Side-chain requirements of an antibody Fv directed at RsfS

A phenylalanine on a short helix lies at the centre of the site considered here, touched by both chains of an antibody Fv and flanked by a glutamate and a tyrosine. It belongs to the ribosomal silencing factor RsfS of Gammaproteobacteria. Every structure and every effect on binding described below comes from a model's assessment of a predicted interface, and none has been measured.

Target sequence: MDASKQTDTIIEILEENKASDITKIDVQHLTSTVDFMVIANGTSTRHIKALSEIVLRESKKIKITSIGIEGEDGSDWILIDFQDFLVHLMIPRIREFYNIEKLWQFNSMENKKISE

Starting Fv: VH: QVQLVESGGGVVRPGRSLRLSCAASGFTISSYQMNWVRQAPGKGLEWVAYILSSPSYKYYRDSVKGRFTISRDDSKNTLYLQMNSLRTEDTAVYYCARIGTGVNYFGIAYIGMDVWGLGTTVTVSS VL: DIVMTQSPLSLSVTPGEPASISCRSSQSLLQPNGLTLLDWYLQKPGHSPQLLIYLVSNRLSGVPDRFSGSGSGTEYTLKISRVEAEDVGVYYCMQRSPNASTFGQGTKLEIK

Predicted structure:
């Protein structure tokens, strides 16, 4: 299963467990370390903790292996590293405060502008 | 030129209220995180509150939670701080500040508080 | 709240000499995505604060290159390679956080 399909499977798990505003970003052209980023909202620190546990459990069943996790108990931002893609689980206010998807999307747009 | 101007400071007794305004010119506040920072006489800087572009997303230092309300009216290009139940320890110069955004080769960066107002003085005394 | 501790709190420097100001946080400022929202401000006597350095090491446009920032985790440093008379004032580090932002106590820089 390629990284894009693995990412879509994780998105389905998140949707089934009430994550919201799920965004998938292709970052292959911006970095060599990962291919995709997924960003999703949870309603509370408890909810994003539960989402992370569910994602890790269900991904293991289908042989999508995580290599790391940052921001566990009590965190308003959890990052799961699946090597070829990243999953960000955030409280909505925290997501807007950092606005990380615009950093990546804007870099893609700037690269196109420069090549013109 | 980009400018922030605070107003609404004054001398009040403890327990009273004041509303500070911060008028922006040369830019529109609608896409910026806005902050209030205060400085008691002879003391250091103390962050008070922020409000994001989505105005329901706001946060306060613990000592002012429940007493102060940050808000914005983007149609008037103005930031507000409603200060209720004022205490003598709220005596300070109050600054508003914008979190700047920059466009670089690799994206938009939150620069920090790149534009500050001149401050408005609040004195709470018996 | 994250406590920011500056040292020294006061610094007296001969013009042309270097200065170094430390800022320590009570916990790591590193976010899960690798960002560190740590800024440096200068407040000159009688003026509003002004931004010098953002995101640890980035100079704001118009800030002289004699100012530099560095650090990671819980330890951060502002350096001035050659102090000039206009550098007099109080320097603050600040961490920006979605839950609460905090300044250090300030470091007063004076000319000997």
């Amino acid at each position: 299963m390629d990284a894009s399909k693995q990412t879509d499977t994780i998105i389905e798990i998140l949707e089934e467990n009430k994550a919201s505003d799920i965004t998938k970003i292709d970052v292959q052209h911006l970095t060599s370390t990962v291919d995709f980023m997924v960003i999703a909202n949870g309603t509370s620190t408890r909810h994003i903790k539960a989402l992370s546990e569910i994602v890790l459990r269900e991904s293991k069943k289908i042989k999508i292996t995580s290599i790391g996790i940052e921001g566990e108990d009590g965190s308003d931002w959890i990052l799961i590293d699946f090597q070829d893609f990243l999953v960000h689980l955030m409280i909505p206010r925290i997501r807007e405060f950092y606005n990380i998807e615009k950093l990546w999307q804007f870099n893609s747009m700037e690269n196109k502008k420069i090549s013109e | 030129q980009v400018q922030l101007v605070e107003s609404g400071g004054g001398v009040v007794r403890p327990g009273r209220s004041l509303r500070l305004s911060c008028a922006a010119s040369g830019f529109t506040i609608s896409s910026y995180q806005m902050n209030w920072v205060r400085q008691a006489p002879g003391k250091g800087l103390e962050w008070v509150a922020y409000i994001l572009s989505s105005p329901s997303y706001k946060y306060y230092r613990d000592s002012v939670k429940g007493r102060f309300t940050i808000s914005r009216d983007d149609s008037k290009n103005t930031l507000y701080l409603q200060m209720n139940s004022l205490r003598t320890e709220d005596t300070a110069v109050y600054y508003c500040a914008r979190i700047g955004t920059g466009v670089n080769y690799f994206g938009i960066a939150y620069i920090g508080m790149d534009v500050w107002g001149l401050g408005t003085t609040v004195t709470v005394s018996s | 709240d994250i406590v920011m501790t500056q040292s020294p709190l006061s610094l007296s420097v001969t013009p042309g000499e270097p200065a170094s100001i430390s800022c320590r946080s009570s916990q790591s400022l590193l976010q899960p995505n690798g960002l560190t929202l740590l800024d440096w401000y200068l407040q000159k006597p009688g003026h509003s604060p002004q931004l010098l350095i953002y995101l640890v090491s980035n100079r704001l446009s118009g800030v002289p290159d004699r100012f530099s920032g560095s650090g990671s985790g819980t330890e951060y440093t502002l350096k001035i390679s050659r102090v000039e008379a206009e550098d007099v004032g109080v320097y603050y580090c600040m961490q920006r956080s979605p839950n609460a932002s905090t300044f250090g106590q300030g470091t007063k820089l004076e000319i000997k």

Residues are numbered sequentially along each chain, with H: and L: marking the binder's heavy and light chains and no prefix marking the target. At the start, CDR-H2 lies against P92, R93, E96 and F97, the light chain covers D76, W77 and the helix around Y98, and CDR-H3 reaches from Y98 toward the target's C-terminus. Each candidate is compared with the parent sequence, meaning the best design up to that point.

The first candidate, H:V103->Y + L:Q31->G, leaves computed binding about level and is not kept. In CDR-H3, the tyrosine retains valine's contact with target F106 and also reaches I114. In CDR-L1, glycine gives up glutamine's packing against W77 and Y98 and its hydrogen bond to Y98. A gain may offset a loss, or neither change may matter much.

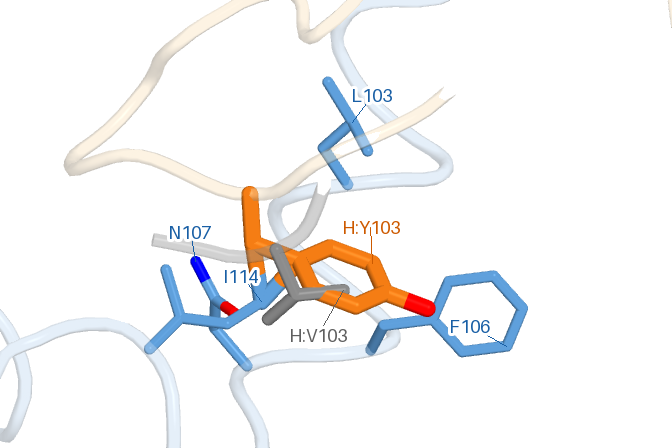
H:V103->Y near target F106 and I114, with the old binder laid onto the new pose, the old side chain gray, the new one orange and target residues blue. The close-ups each come from a single predicted structure, whose polar contacts are dashed; the text goes by what most predictions agree on, which may be fewer bonds.

L:P98->E is predicted to destabilize the complex. This CDR-L3 proline rests against I94, F97 and Y98 while its backbone hydrogen-bonds to R93. The variant cannot be placed reliably, so its contacts are unknown, but a flexible, charged side chain plausibly suits this largely nonpolar patch less well than a compact ring.

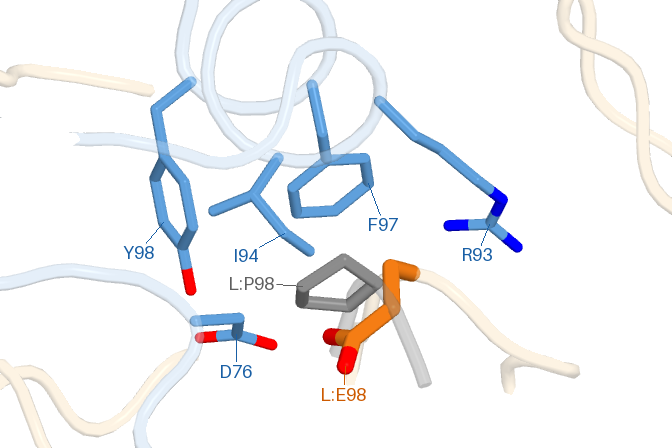
L:P98->E with target D76, R93, I94, F97 and Y98.

With H:Y57->R, the Fv is far less likely to bind, by the model. The CDR-H2 tyrosine lies along P92, R93 and E96, whereas the arginine variant yields no dependable arrangement. Losing a flat aromatic surface and placing a positive charge beside R93 could both contribute.

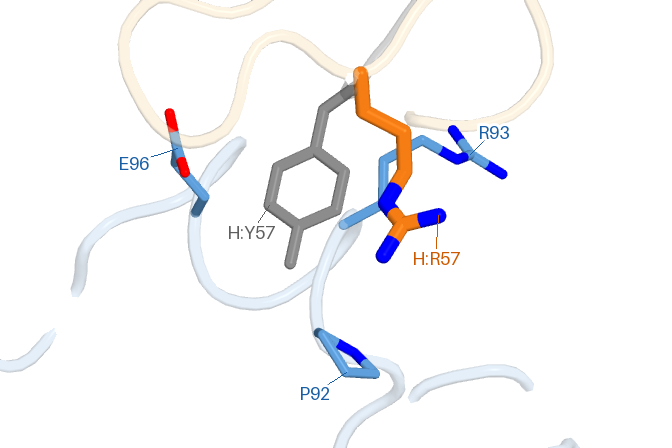
H:Y57->R beside target P92, R93 and E96, with the variant laid onto the earlier design's pose.

Computed binding also goes down sharply with H:L52->H. Leucine, again in CDR-H2, contacts E96 and F97, and the model is unsure how the histidine variant sits. The polar imidazole is probably a poor substitute for an aliphatic group against the central phenylalanine.

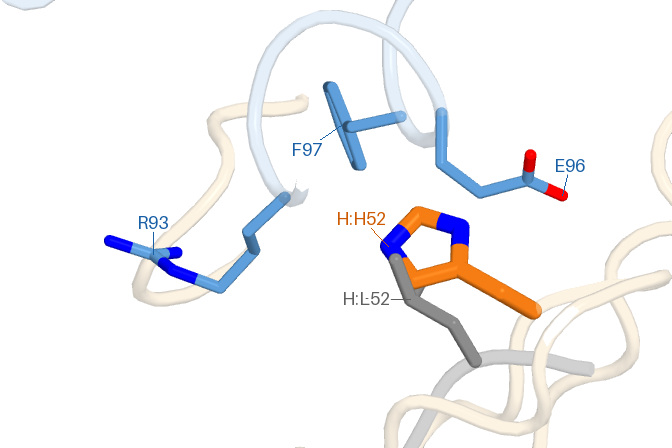
H:L52->H with target R93, E96 and F97.

L:Q31->K is predicted to stabilize the complex, and this candidate becomes the parent sequence. Lysine still lies against W77 and Y98, without glutamine's hydrogen bond, and nearby L:L35 now touches both rings. A long side chain ending in a positive charge is often well suited to aromatic neighbours, which may explain why the hydrogen bond is dispensable.

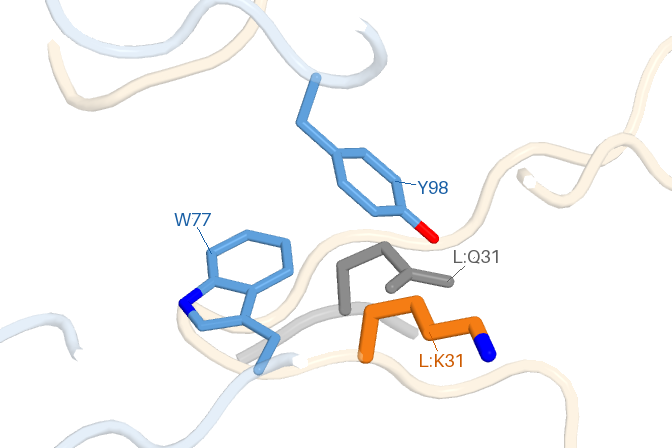
L:Q31->K beside target W77 and Y98.

The modelled interface improves with L:L37->Y, which is also carried forward. At this CDR-L1 position leucine touches F97 and Y98, while tyrosine contacts Y98 alone. The hydrogen bond from L:N99 to D76, seen in the starting design, reappears, and L:L35 leaves W77 and Y98. Pairing two aromatic rings may be favorable, although the contacts do not clearly account for the gain.

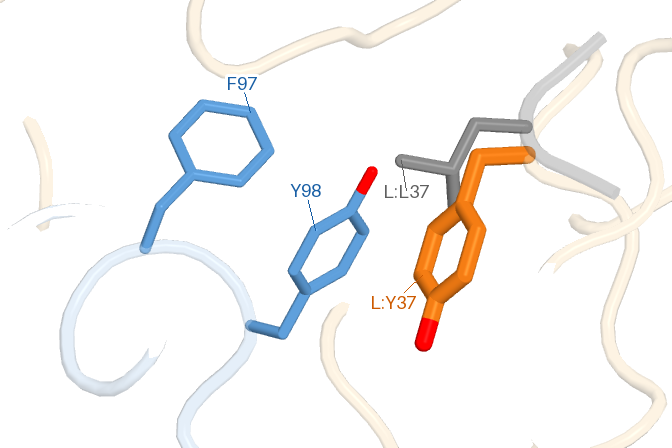
L:L37->Y beside target F97 and Y98.

The pair H:A109->D + L:S97->R is predicted to be harmful. The CDR-H3 alanine has no consistent partner, and aspartate only grazes L103. In CDR-L3, serine brushes F97, and arginine brushes both F97 and Y98. Meanwhile L:P32 loses a contact with E70, and L:N99 its bond to D76. Charges brought near nonpolar groups may be costly, but neither change can be singled out.

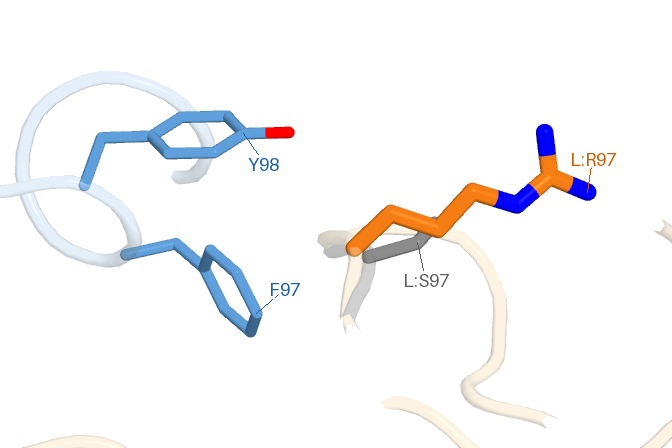
L:S97->R with target F97 and Y98.

Under H:Q33->W the modelled interface deteriorates severely. Both residues contact F97 from CDR-H1. The variant adds a backbone hydrogen bond from H:S31 to K102 and packing between H:I108 and N107, while losing the bond from L:N99 to D76. The bulky indole may disturb the fit around F97 in a way that new contacts elsewhere cannot repay.

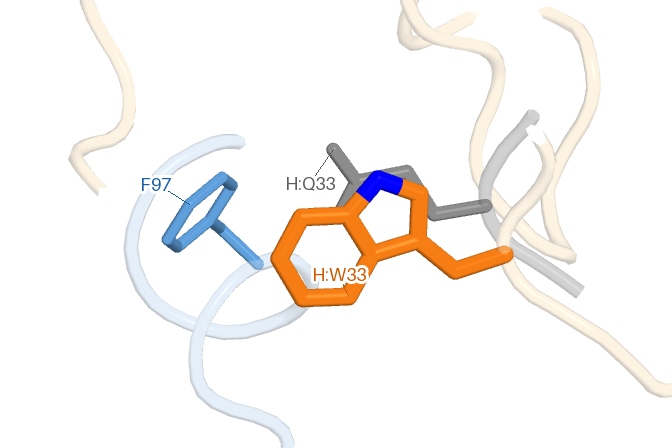
H:Q33->W beside target F97.

L:N33->F makes the Fv much less likely to bind, according to the model. The CDR-L1 asparagine sits against W77, but phenylalanine lies instead against M37, L86 and H88, and H:I108 loses contact with target F106. The ring finds hydrophobic partners, apparently at the expense of the loop's fit around W77.

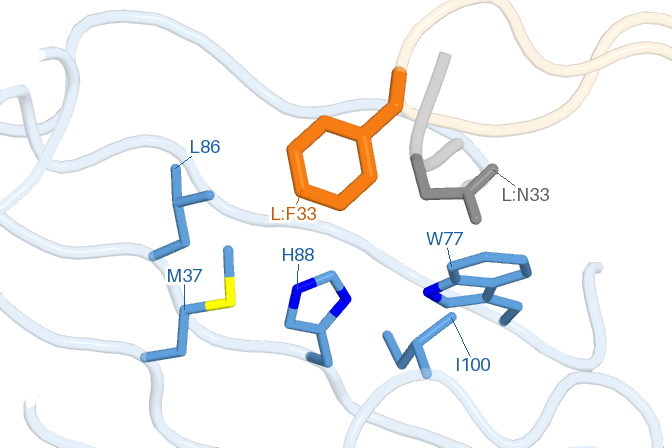
L:N33->F among target M37, W77, L86, H88 and I100.

L:S97->G is predicted to be harmless but offers no advantage, so serine stays. Serine makes only glancing contact with F97, as does glycine with F97 and Y98, which suggests that the hydroxyl contributes little.

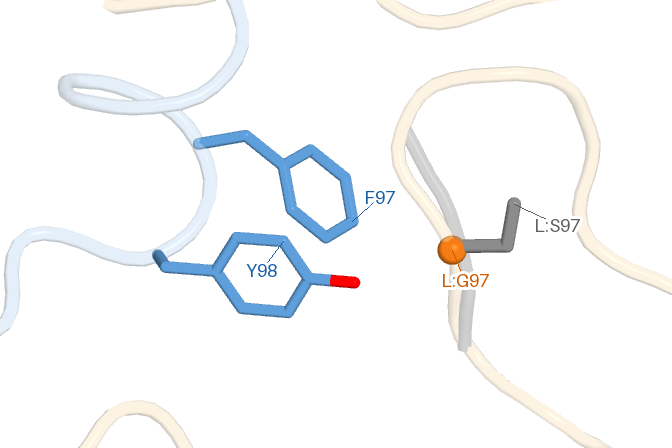
L:S97->G with target F97 and Y98.

Next door, L:P98->L is predicted to destabilize the complex greatly. Proline's packing against I94, F97 and Y98 and its backbone bond to R93 give way to a faint touch on Y98. The contacts of H:I108 with target F106 and of L:N99 with D76 also disappear. Since both leucine and glutamate fare poorly, the position seems to depend on proline's shape and backbone restraint more than on hydrophobicity alone.

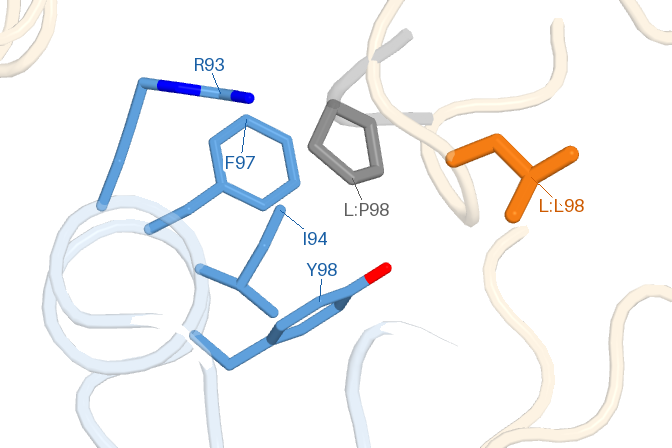
L:P98->L with target R93, I94, F97 and Y98.

For H:F106->S + L:P98->W, computed binding goes down. Tryptophan, like leucine, only skims Y98, and the bond from L:N99 to D76 is lost. However, L:R96 and L:S97 gain backbone hydrogen bonds to Y98, and H:S106 makes one to N107, which the CDR-H3 phenylalanine hardly reached. These bonds may soften the loss of proline, though the two changes are not tested separately.

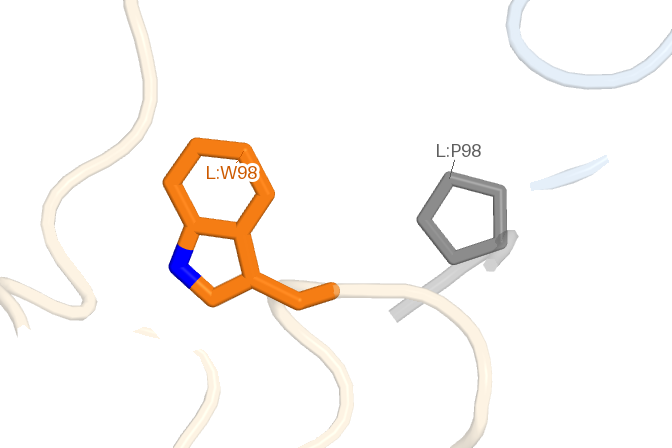
L:P98->W, with the old binder laid onto the new pose.

H:Y110->I makes little difference to predicted binding and is not retained. The CDR-H3 tyrosine packs against target Y98 and N99 and hydrogen-bonds to the latter. Isoleucine scarcely reaches either, and L:P32 loses E70. The contacts would suggest a penalty and do not explain its absence.

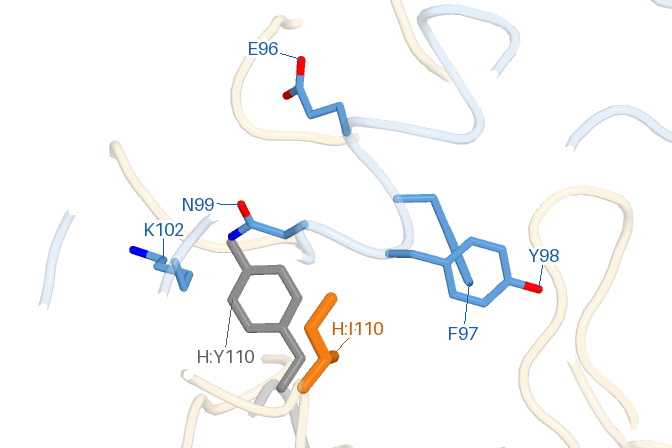
H:Y110->I near target F97, Y98, N99 and K102.

The candidate H:S54->K + L:N99->G is about as likely to bind as the parent sequence, by the model, and does not replace it. In CDR-H2, lysine keeps the backbone bond to E96 and trades serine's other hydrogen bond for packing. In CDR-L3, glycine gives up the bonds to D76 and R93. The Fv shifts, separating H:Q33 from F97 and breaking the backbone bond from H:S53 to E96. Attraction between lysine and E96 could be compensating.

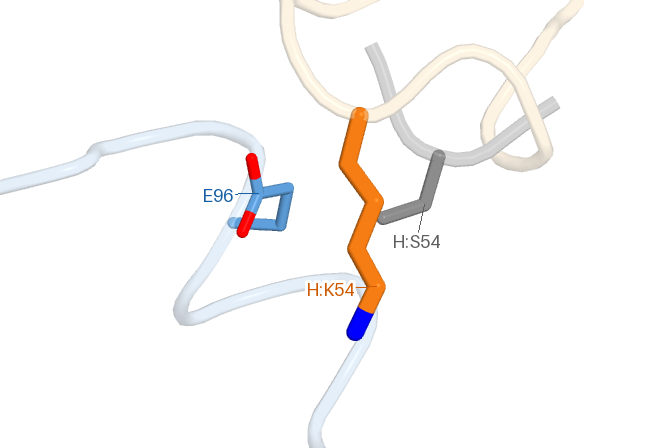
H:S54->K beside target E96.

Computed binding goes up with H:N104->Y + L:N99->Y, and both changes are kept. H:Y104 rests on L103, where asparagine had no lasting contact. Its CDR-H3 neighbours engage as well: H:Y105 meets W104, and H:F106 packs against L30 and forms a backbone-to-backbone hydrogen bond with L103. L:Y99 keeps the bond to D76, loses that to R93 and packs against D76 and I94, while L:P32 loses E70. Either tyrosine, or both, may be responsible for the gain.

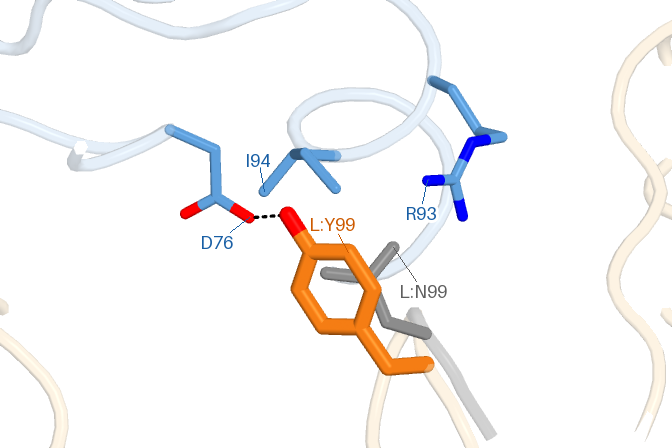
L:N99->Y with target D76, R93 and I94.

The best design of the series therefore carries H:N104->Y + L:Q31->K + L:L37->Y + L:N99->Y. Its interface is modelled with confidence, and it is predicted to be far more likely to bind than the starting Fv.

Final Fv: VH: QVQLVESGGGVVRPGRSLRLSCAASGFTISSYQMNWVRQAPGKGLEWVAYILSSPSYKYYRDSVKGRFTISRDDSKNTLYLQMNSLRTEDTAVYYCARIGTGVYYFGIAYIGMDVWGLGTTVTVSS VL: DIVMTQSPLSLSVTPGEPASISCRSSQSLLKPNGLTYLDWYLQKPGHSPQLLIYLVSNRLSGVPDRFSGSGSGTEYTLKISRVEAEDVGVYYCMQRSPYASTFGQGTKLEIK

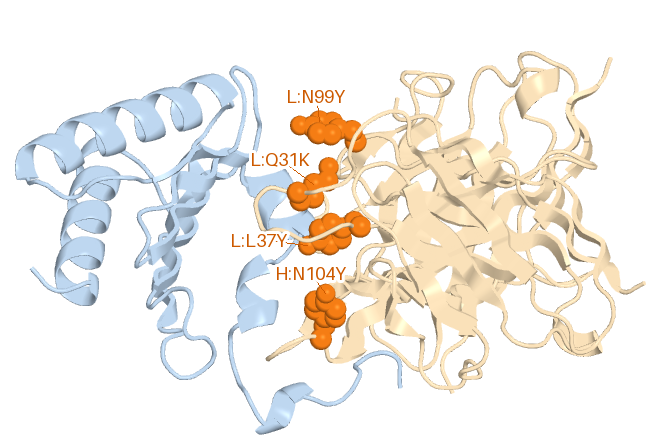
The whole final complex, with the target pale blue, the binder pale orange and the side chains that differ from the start as orange spheres.

Against RsfS, the predictions favor a close fit around the helix that bears F97. That fit rests on H:Q33 and aliphatic H:L52 at F97, aromatic H:Y57 along P92, R93 and E96, and L:P98 against I94, F97 and Y98. Around W77 and Y98, they favor lysine at L:31, tyrosine at L:37 and the small, polar asparagine at L:33. Tyrosines at H:104 and L:99 are favored as a pair, in a design whose CDR-H3 backbone hydrogen-bonds to that of K102 and L103.

The model tolerates isoleucine at H:110 and glycine at L:97. It argues against large aromatics at H:33 or L:33, histidine at H:52, arginine at H:57, the charged pair tried at H:109 and L:97, and replacing L:P98. Overall, it favors keeping the closely fitted core intact and extending the interface around it.